Editing a nanobody against an AbiEi antitoxin domain protein

The target is an AbiEi antitoxin C-terminal domain-containing protein from Actinomycetaceae.

Target sequence: MYVDGVQRLDINAGLLVEYAPGLVCAADCAAYAPLRASLLAQVLGRDSIATTLSAMWVYTGYWPADRLIRICSVRAKSRTIRKPAPEERQSIAGLCLTTLPRTITDIFRQEELDVAITCALEVARQRLLEADGWEAAAENLTGRHLAAARAAVHAIAQR

Starting nanobody, numbered sequentially along the chain: QVQLQESGGGLVQPGGSLRLSCAASGSISEIYESGWYRQVPGKERELVATITDSGSTLFADSARGRFTISRGNAKNTVYLQMNNLKPEDTAVYYCWSLIRGGSVSETWGQGTQVTVSS

In silico complex, binder last:
């Protein structure tokens, strides 16, 4: 997918937004989760699961402004031990993606801590997750930053 | 758990109107976005219209200007008013909601048939 020169000008003027490489729409047409999901489904095959920042973007609309836009996914038939279990994935508007708690744990594991905290704050600001969902995310946190990630998730869940 | 049930479908002539209703039951306070999709046999479901808790609405290009979406006073019912119906609007119409809770998830009604034919 390519963003042409006219689209680039409209992006710079704020009339279009590029949500992923070559995935461009008017600023208001990706305002809701089902539209964001539909946009990703156009480029992902039915055997792919949107993960991490791509799934977070579907849920919240947030993407780090200074990050290179890329689509994050794993294949449904992948044999990796990190493949989302059936209960950790779902469908929204034709897109297969990780559940919100699994998306949070993947982000804290794979992204810089400041990006992960920003994502979690956006989930909380939009009130997308109840206490049991936050606990599920906290219970499954892993990685080098575990203590800081767990403290951040608990602090954000209490807001 | 939220259950959705559609009503109001049927047969109508081109240029006519129908009003679809979607009744929600169960944990309705968890609903934060609702809407309507439609499906023509052999094709994937497509978005028709959505409405959020705050009343913001969005329409597919095919529906804009002809359809309106609204919510009942208690927020347990969503309506799709379809005017100036065309044969290409013939489809099964599904009520749809996004639910917050232990995760964000979607739920669907069983669908109601709309047929636009002379």

Every structure and every verdict on binding here comes from prediction, not measurement.

1. What happens with E106→D, which shortens a CDR3 glutamate that rests against target S91 and I92 and hydrogen-bonds to the backbone of target A93? The mutant is predicted to bind much more tightly than the start and becomes the current lead. Aspartate gives up S91 but keeps the other contacts, while binder W96 and W108 now meet target A93. The shorter side chain probably lets this part of the nanobody settle closer.

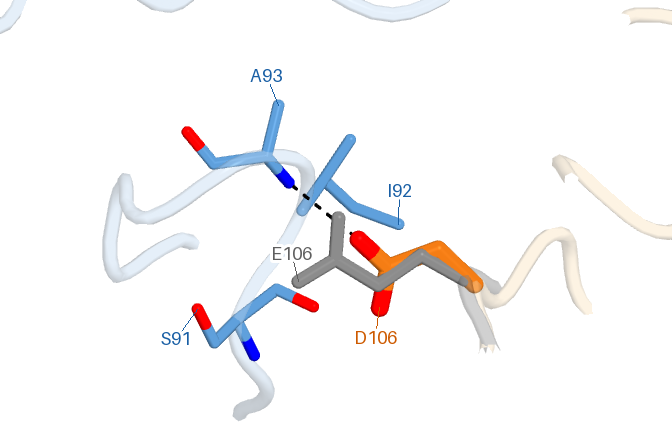
E106→D is shown with the old side chain in gray, the new one in orange, and target S91, I92 and A93 in blue. These views use one predicted model apiece and draw its polar contacts as dashes; the text follows the consensus of the predictions, so the two can differ.

2. Binder E33, in CDR1, lies against the rings of target Y32 and P34, so how does the hydrophobic edit E33→I fare? Predicted affinity decreases sharply, and E33 stays. The mutant cannot be placed reliably on the target, so contacts offer no explanation. Perhaps the site needs glutamate's charge or its unbranched stem.

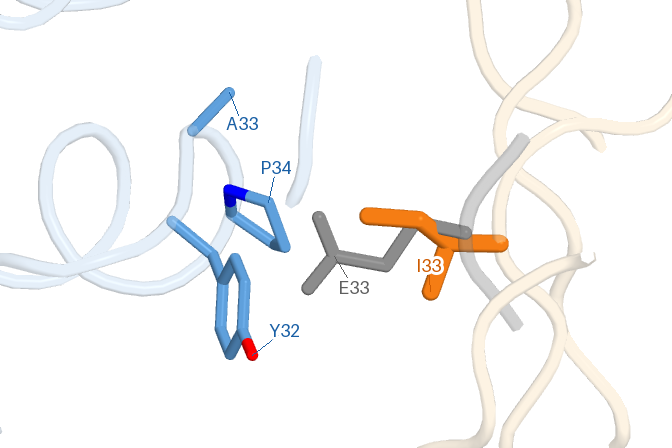
E33→I appears beside target Y32, A33 and P34.

3. Does G102→S matter, at a CDR3 glycine that only grazes target P101, L129, D132 and G133? Predicted binding is stronger, and the edit joins the current lead. Serine touches those residues just as lightly. Elsewhere, framework E44 gains a salt bridge to target R46, and binder R100 loses its hydrogen bond to the backbone of target R127. A small polar residue may steady the loop, though its own contacts do not explain the gain.

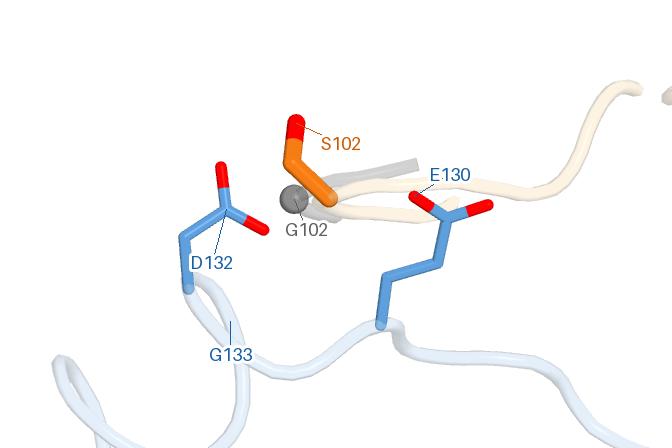
G102→S is drawn near target E130, D132 and G133.

4. What do the aromatic edits G101→W and V104→Y do together in CDR3? Binder G101 pairs backbone to backbone with target E130, while V104 nestles against target Y59, L100 and L128 and makes a backbone hydrogen bond to target Q90. The pair is predicted to be strongly deleterious and is dropped. No dependable complex emerges. The large rings may crowd the loop, but neither edit can be blamed alone.

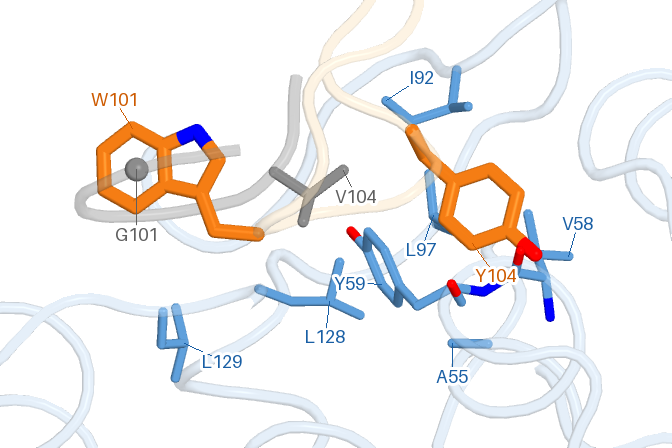
G101→W and V104→Y are overlaid on the earlier design's pose, near target Y59, I92, L128 and L129.

5. Binder D106 touches target I92 and hydrogen-bonds to the backbone of target A93, so what follows from shortening it again with D106→S? This mutant is predicted to bind far more weakly, with no trustworthy bound arrangement, and the current lead keeps aspartate. The position seems to favor a carboxylate at a particular reach, which glutamate overshoots and serine cannot supply.

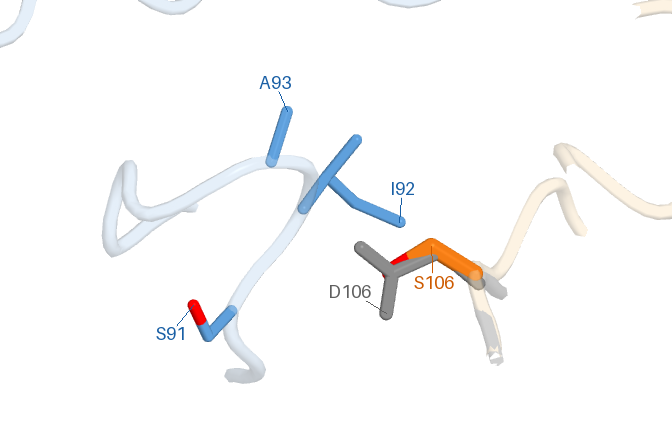
D106→S is superimposed on the earlier design's pose, beside target S91, I92 and A93.

6. How does S102→L play out, where the binder's serine merely brushes target P101, L129, D132 and G133? Predicted binding is much weaker, so serine remains. The mutant's placement is too uncertain to read contacts from. One plausible reason is that a greasy side chain beside target D132 shields the charge from water without offering it a partner.

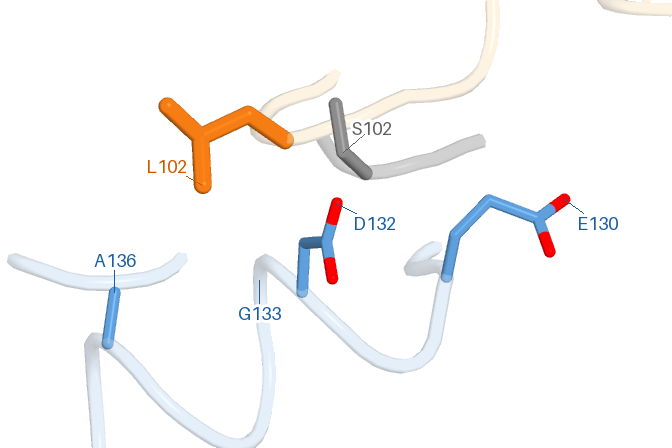
S102→L is shown with target E130, D132, G133 and A136.

7. What about S103→N, which puts an amide on a CDR3 residue that leans on target P101? Predicted affinity increases, and the edit is carried forward. Asparagine keeps that contact, reaches target T99, and hydrogen-bonds to target Q90 and the backbone of target L100. Binder G101 also gains a backbone hydrogen bond with target L128. The amide, able to both donate and accept hydrogen bonds, probably bridges groups that serine is too short to span.

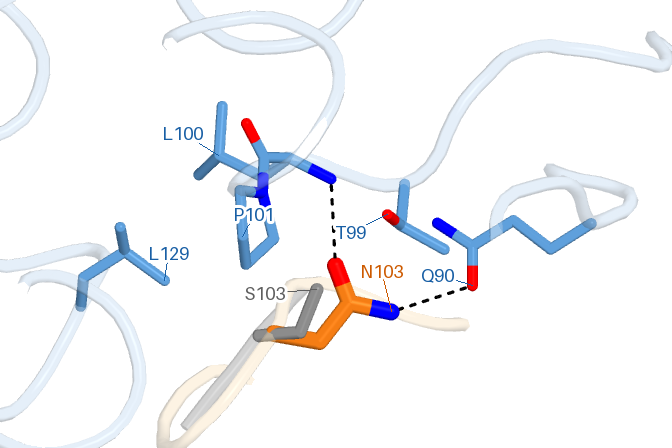
S103→N sits among target Q90, T99, L100 and P101.

8. What comes of combining R100→G with S102→I? In the current lead, binder R100 lies along target L128 and hydrogen-bonds to the backbone of target Q126, while S102 now hydrogen-bonds to target D132. Predicted affinity decreases steeply, and neither edit is kept. There is no reliable structure to inspect. Glycine would remove arginine's packing and isoleucine would remove a polar partner for D132, so either could be responsible.

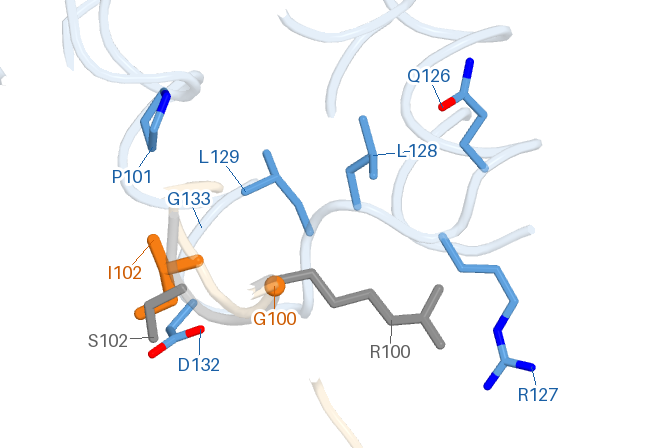
R100→G and S102→I are laid onto the earlier design's pose, near target Q126, R127, L128 and D132.

9. How does the binder respond to L98→G with S102→K, when L98 in CDR3 presses on target I92 and S102 hydrogen-bonds to target D132? The combination is predicted to be highly deleterious and is set aside. Its bound position is unresolved. Lysine could in principle suit the nearby aspartate, which casts suspicion on the lost leucine packing, but this mutant does not separate the edits.

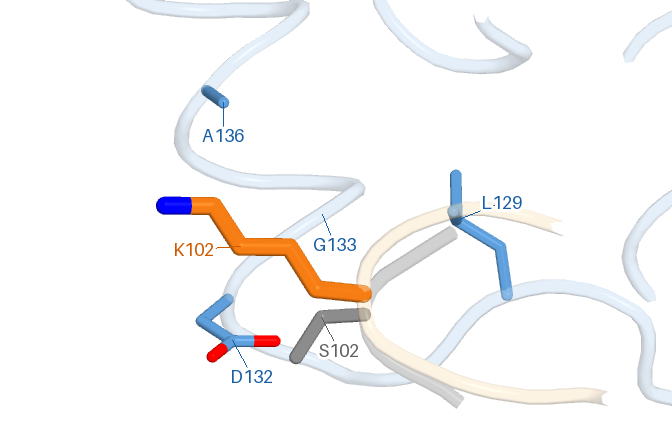
S102→K is drawn with target L129, D132, G133 and A136.

10. Binder G101 now makes backbone hydrogen bonds with target L128 and E130, so what does adding a side chain through G101→M do? The mutant is predicted to bind much more weakly, and glycine stays. The bond to E130 survives, but the one to L128 goes. Binder S102 gains packing against target D132, while binder T50 and T57 lose their contacts with target Y32. Glycine may permit a loop shape that seats the rest of the nanobody well.

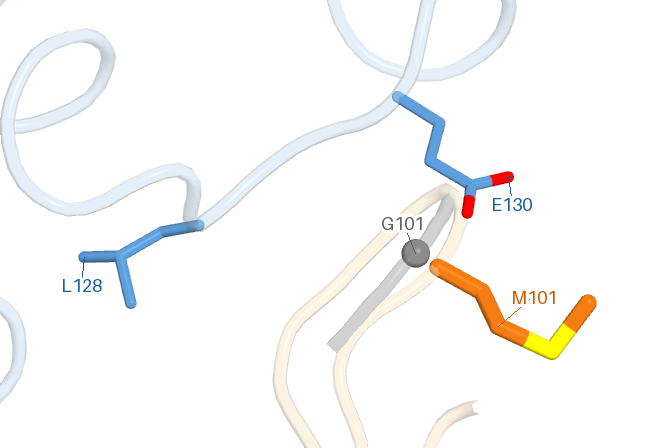
G101→M appears next to target L128 and E130.

11. And what of G101→R, which swaps that same glycine, bonded to target L128 and the acidic E130, for a positive residue? Predicted binding is weaker, and the current lead is unchanged. Arginine retains the backbone bond to E130 but forms no salt bridge. The bond to L128 disappears, as does the contact of binder T50 with target Y32. This again suggests that glycine's compactness or backbone freedom is what counts.

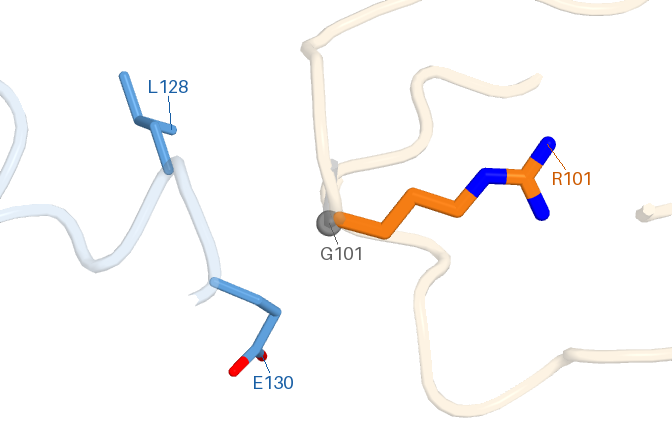
G101→R is shown beside target L128 and E130.

12. What happens in CDR1 with E30→K and Y32→L, where binder E30 sits near the like-charged target E130 and binder Y32 rests on target L128? Together they are predicted to be beneficial, and both enter the current lead. Lysine forms a salt bridge with E130, and leucine maintains the packing on L128. Turning repulsion into attraction is a likely contributor, though neither edit is tested alone. Binder G101 loses its backbone bond to L128 here too, so that bond appears dispensable.

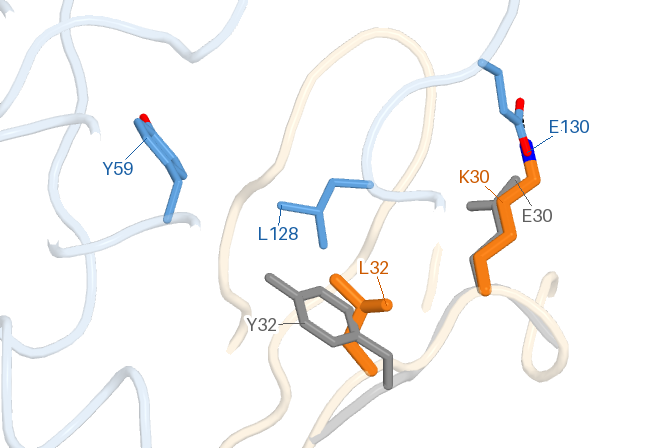
E30→K and Y32→L are drawn with target Y59, L128 and E130.

13. Where does T50→I with R100→Q take the design? Binder T50, in CDR2, touches target Y32, while R100 contacts target L128 and hydrogen-bonds to the backbone of target R127. The pair is predicted to be neutral and is not adopted. Isoleucine adds target P34, and glutamine keeps L128 but trades the hydrogen bond for contact with target E130. Binder E33 shifts from target P34 to target Y32, which binder S56 and T57 release. Gains and losses may simply cancel.

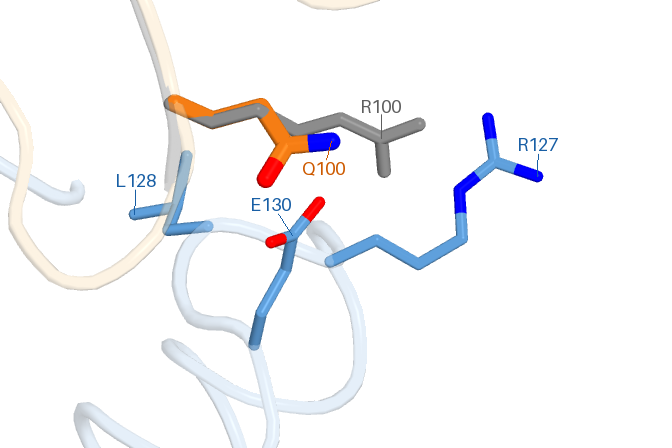
R100→Q is shown near target R127, L128 and E130.

14. Does L58→Y change anything, at a CDR2 leucine lying against target Y32 and L35? Predicted affinity is about the same, so the current lead retains leucine. Tyrosine meets the same partners, and binder T50 picks up target P34. Either side chain apparently supplies enough nonpolar surface for this patch.

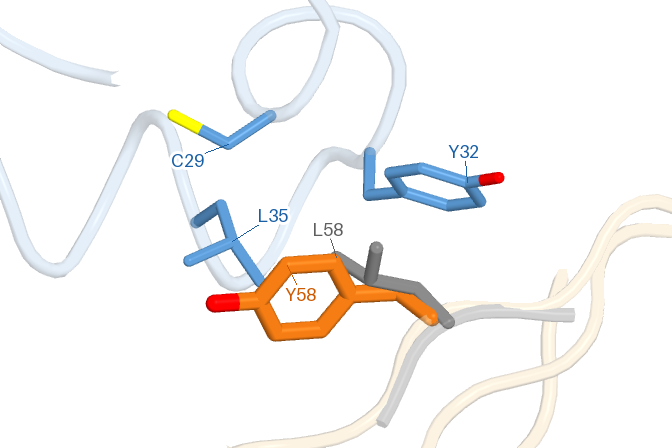
L58→Y appears with target C29, Y32 and L35.

15. What does T50→I do on its own, replacing the binder threonine that touches target Y32? Predicted binding is essentially unchanged, and threonine stays. Isoleucine still contacts that tyrosine, but binder S56 and T57 let go of it, and binder E33 leaves target P34. Extra hydrophobicity seems to buy nothing here. Since the earlier pair is also neutral, R100→Q probably has little effect either.

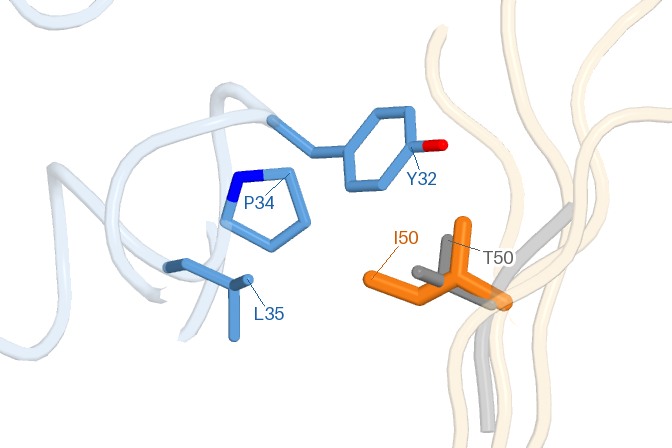
T50→I is drawn beside target Y32, P34 and L35.

16. How does S102→R fare, now that the binder's serine again only skims target P101, L129, D132 and G133? The edit is predicted to be neutral and is not kept. Arginine lies against D132 without a salt bridge, while binder E33 gains contact with target Y32 and binder T50 with target P34. Because so long a residue is tolerated, leucine's penalty more likely reflects hydrophobicity or branching than size.

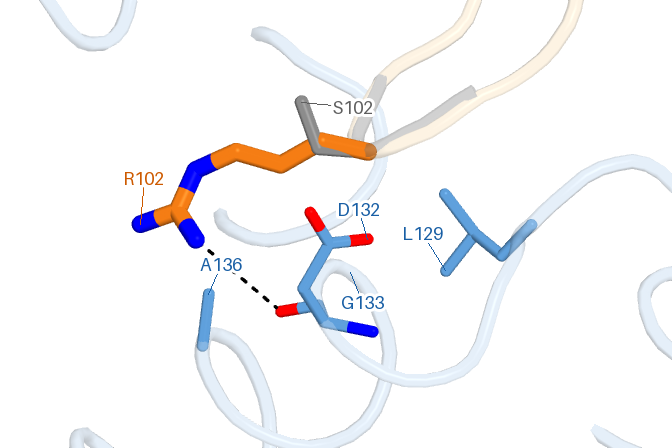
S102→R is shown among target L129, D132, G133 and A136.

The best design overall is mutant 12, which carries E30→K, Y32→L, G102→S, S103→N and E106→D and is predicted to bind much more tightly than the start.

Its sequence: QVQLQESGGGLVQPGGSLRLSCAASGSISKILESGWYRQVPGKERELVATITDSGSTLFADSARGRFTISRGNAKNTVYLQMNNLKPEDTAVYYCWSLIRGSNVSDTWGQGTQVTVSS

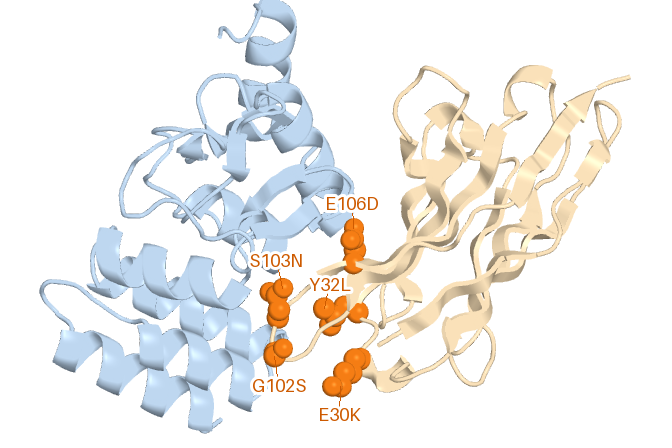
The whole final complex shows the target in pale blue and the binder in pale orange, with side chains that differ from the start as orange spheres.

So what does this target want from a binder? The predictions favor an interface built around CDR3. They prefer aspartate at binder position 106, against target I92 and A93, and asparagine at 103, bonding to target Q90 and L100. They also favor glycine at 101, paired with the backbone of target E130, and a polar residue such as serine at 102. Binder W96, L98 and V104 supply nonpolar packing, though none is tested alone.

Outside CDR3, the predictions favor keeping binder E33 against target P34 and pairing K30 with L32, opposite target E130 and L128. Framework E44 adds a salt bridge to target R46. CDR2 covers target Y32 and L35 and is more forgiving, accepting threonine or isoleucine at 50 and leucine or tyrosine at 58.

On the binder, the predictions argue against large side chains at 101, leucine at 102, isoleucine at 33 and serine at 106. Glycine at 98 or 100 and tyrosine at 104 are also suspect, although each appears only alongside another edit.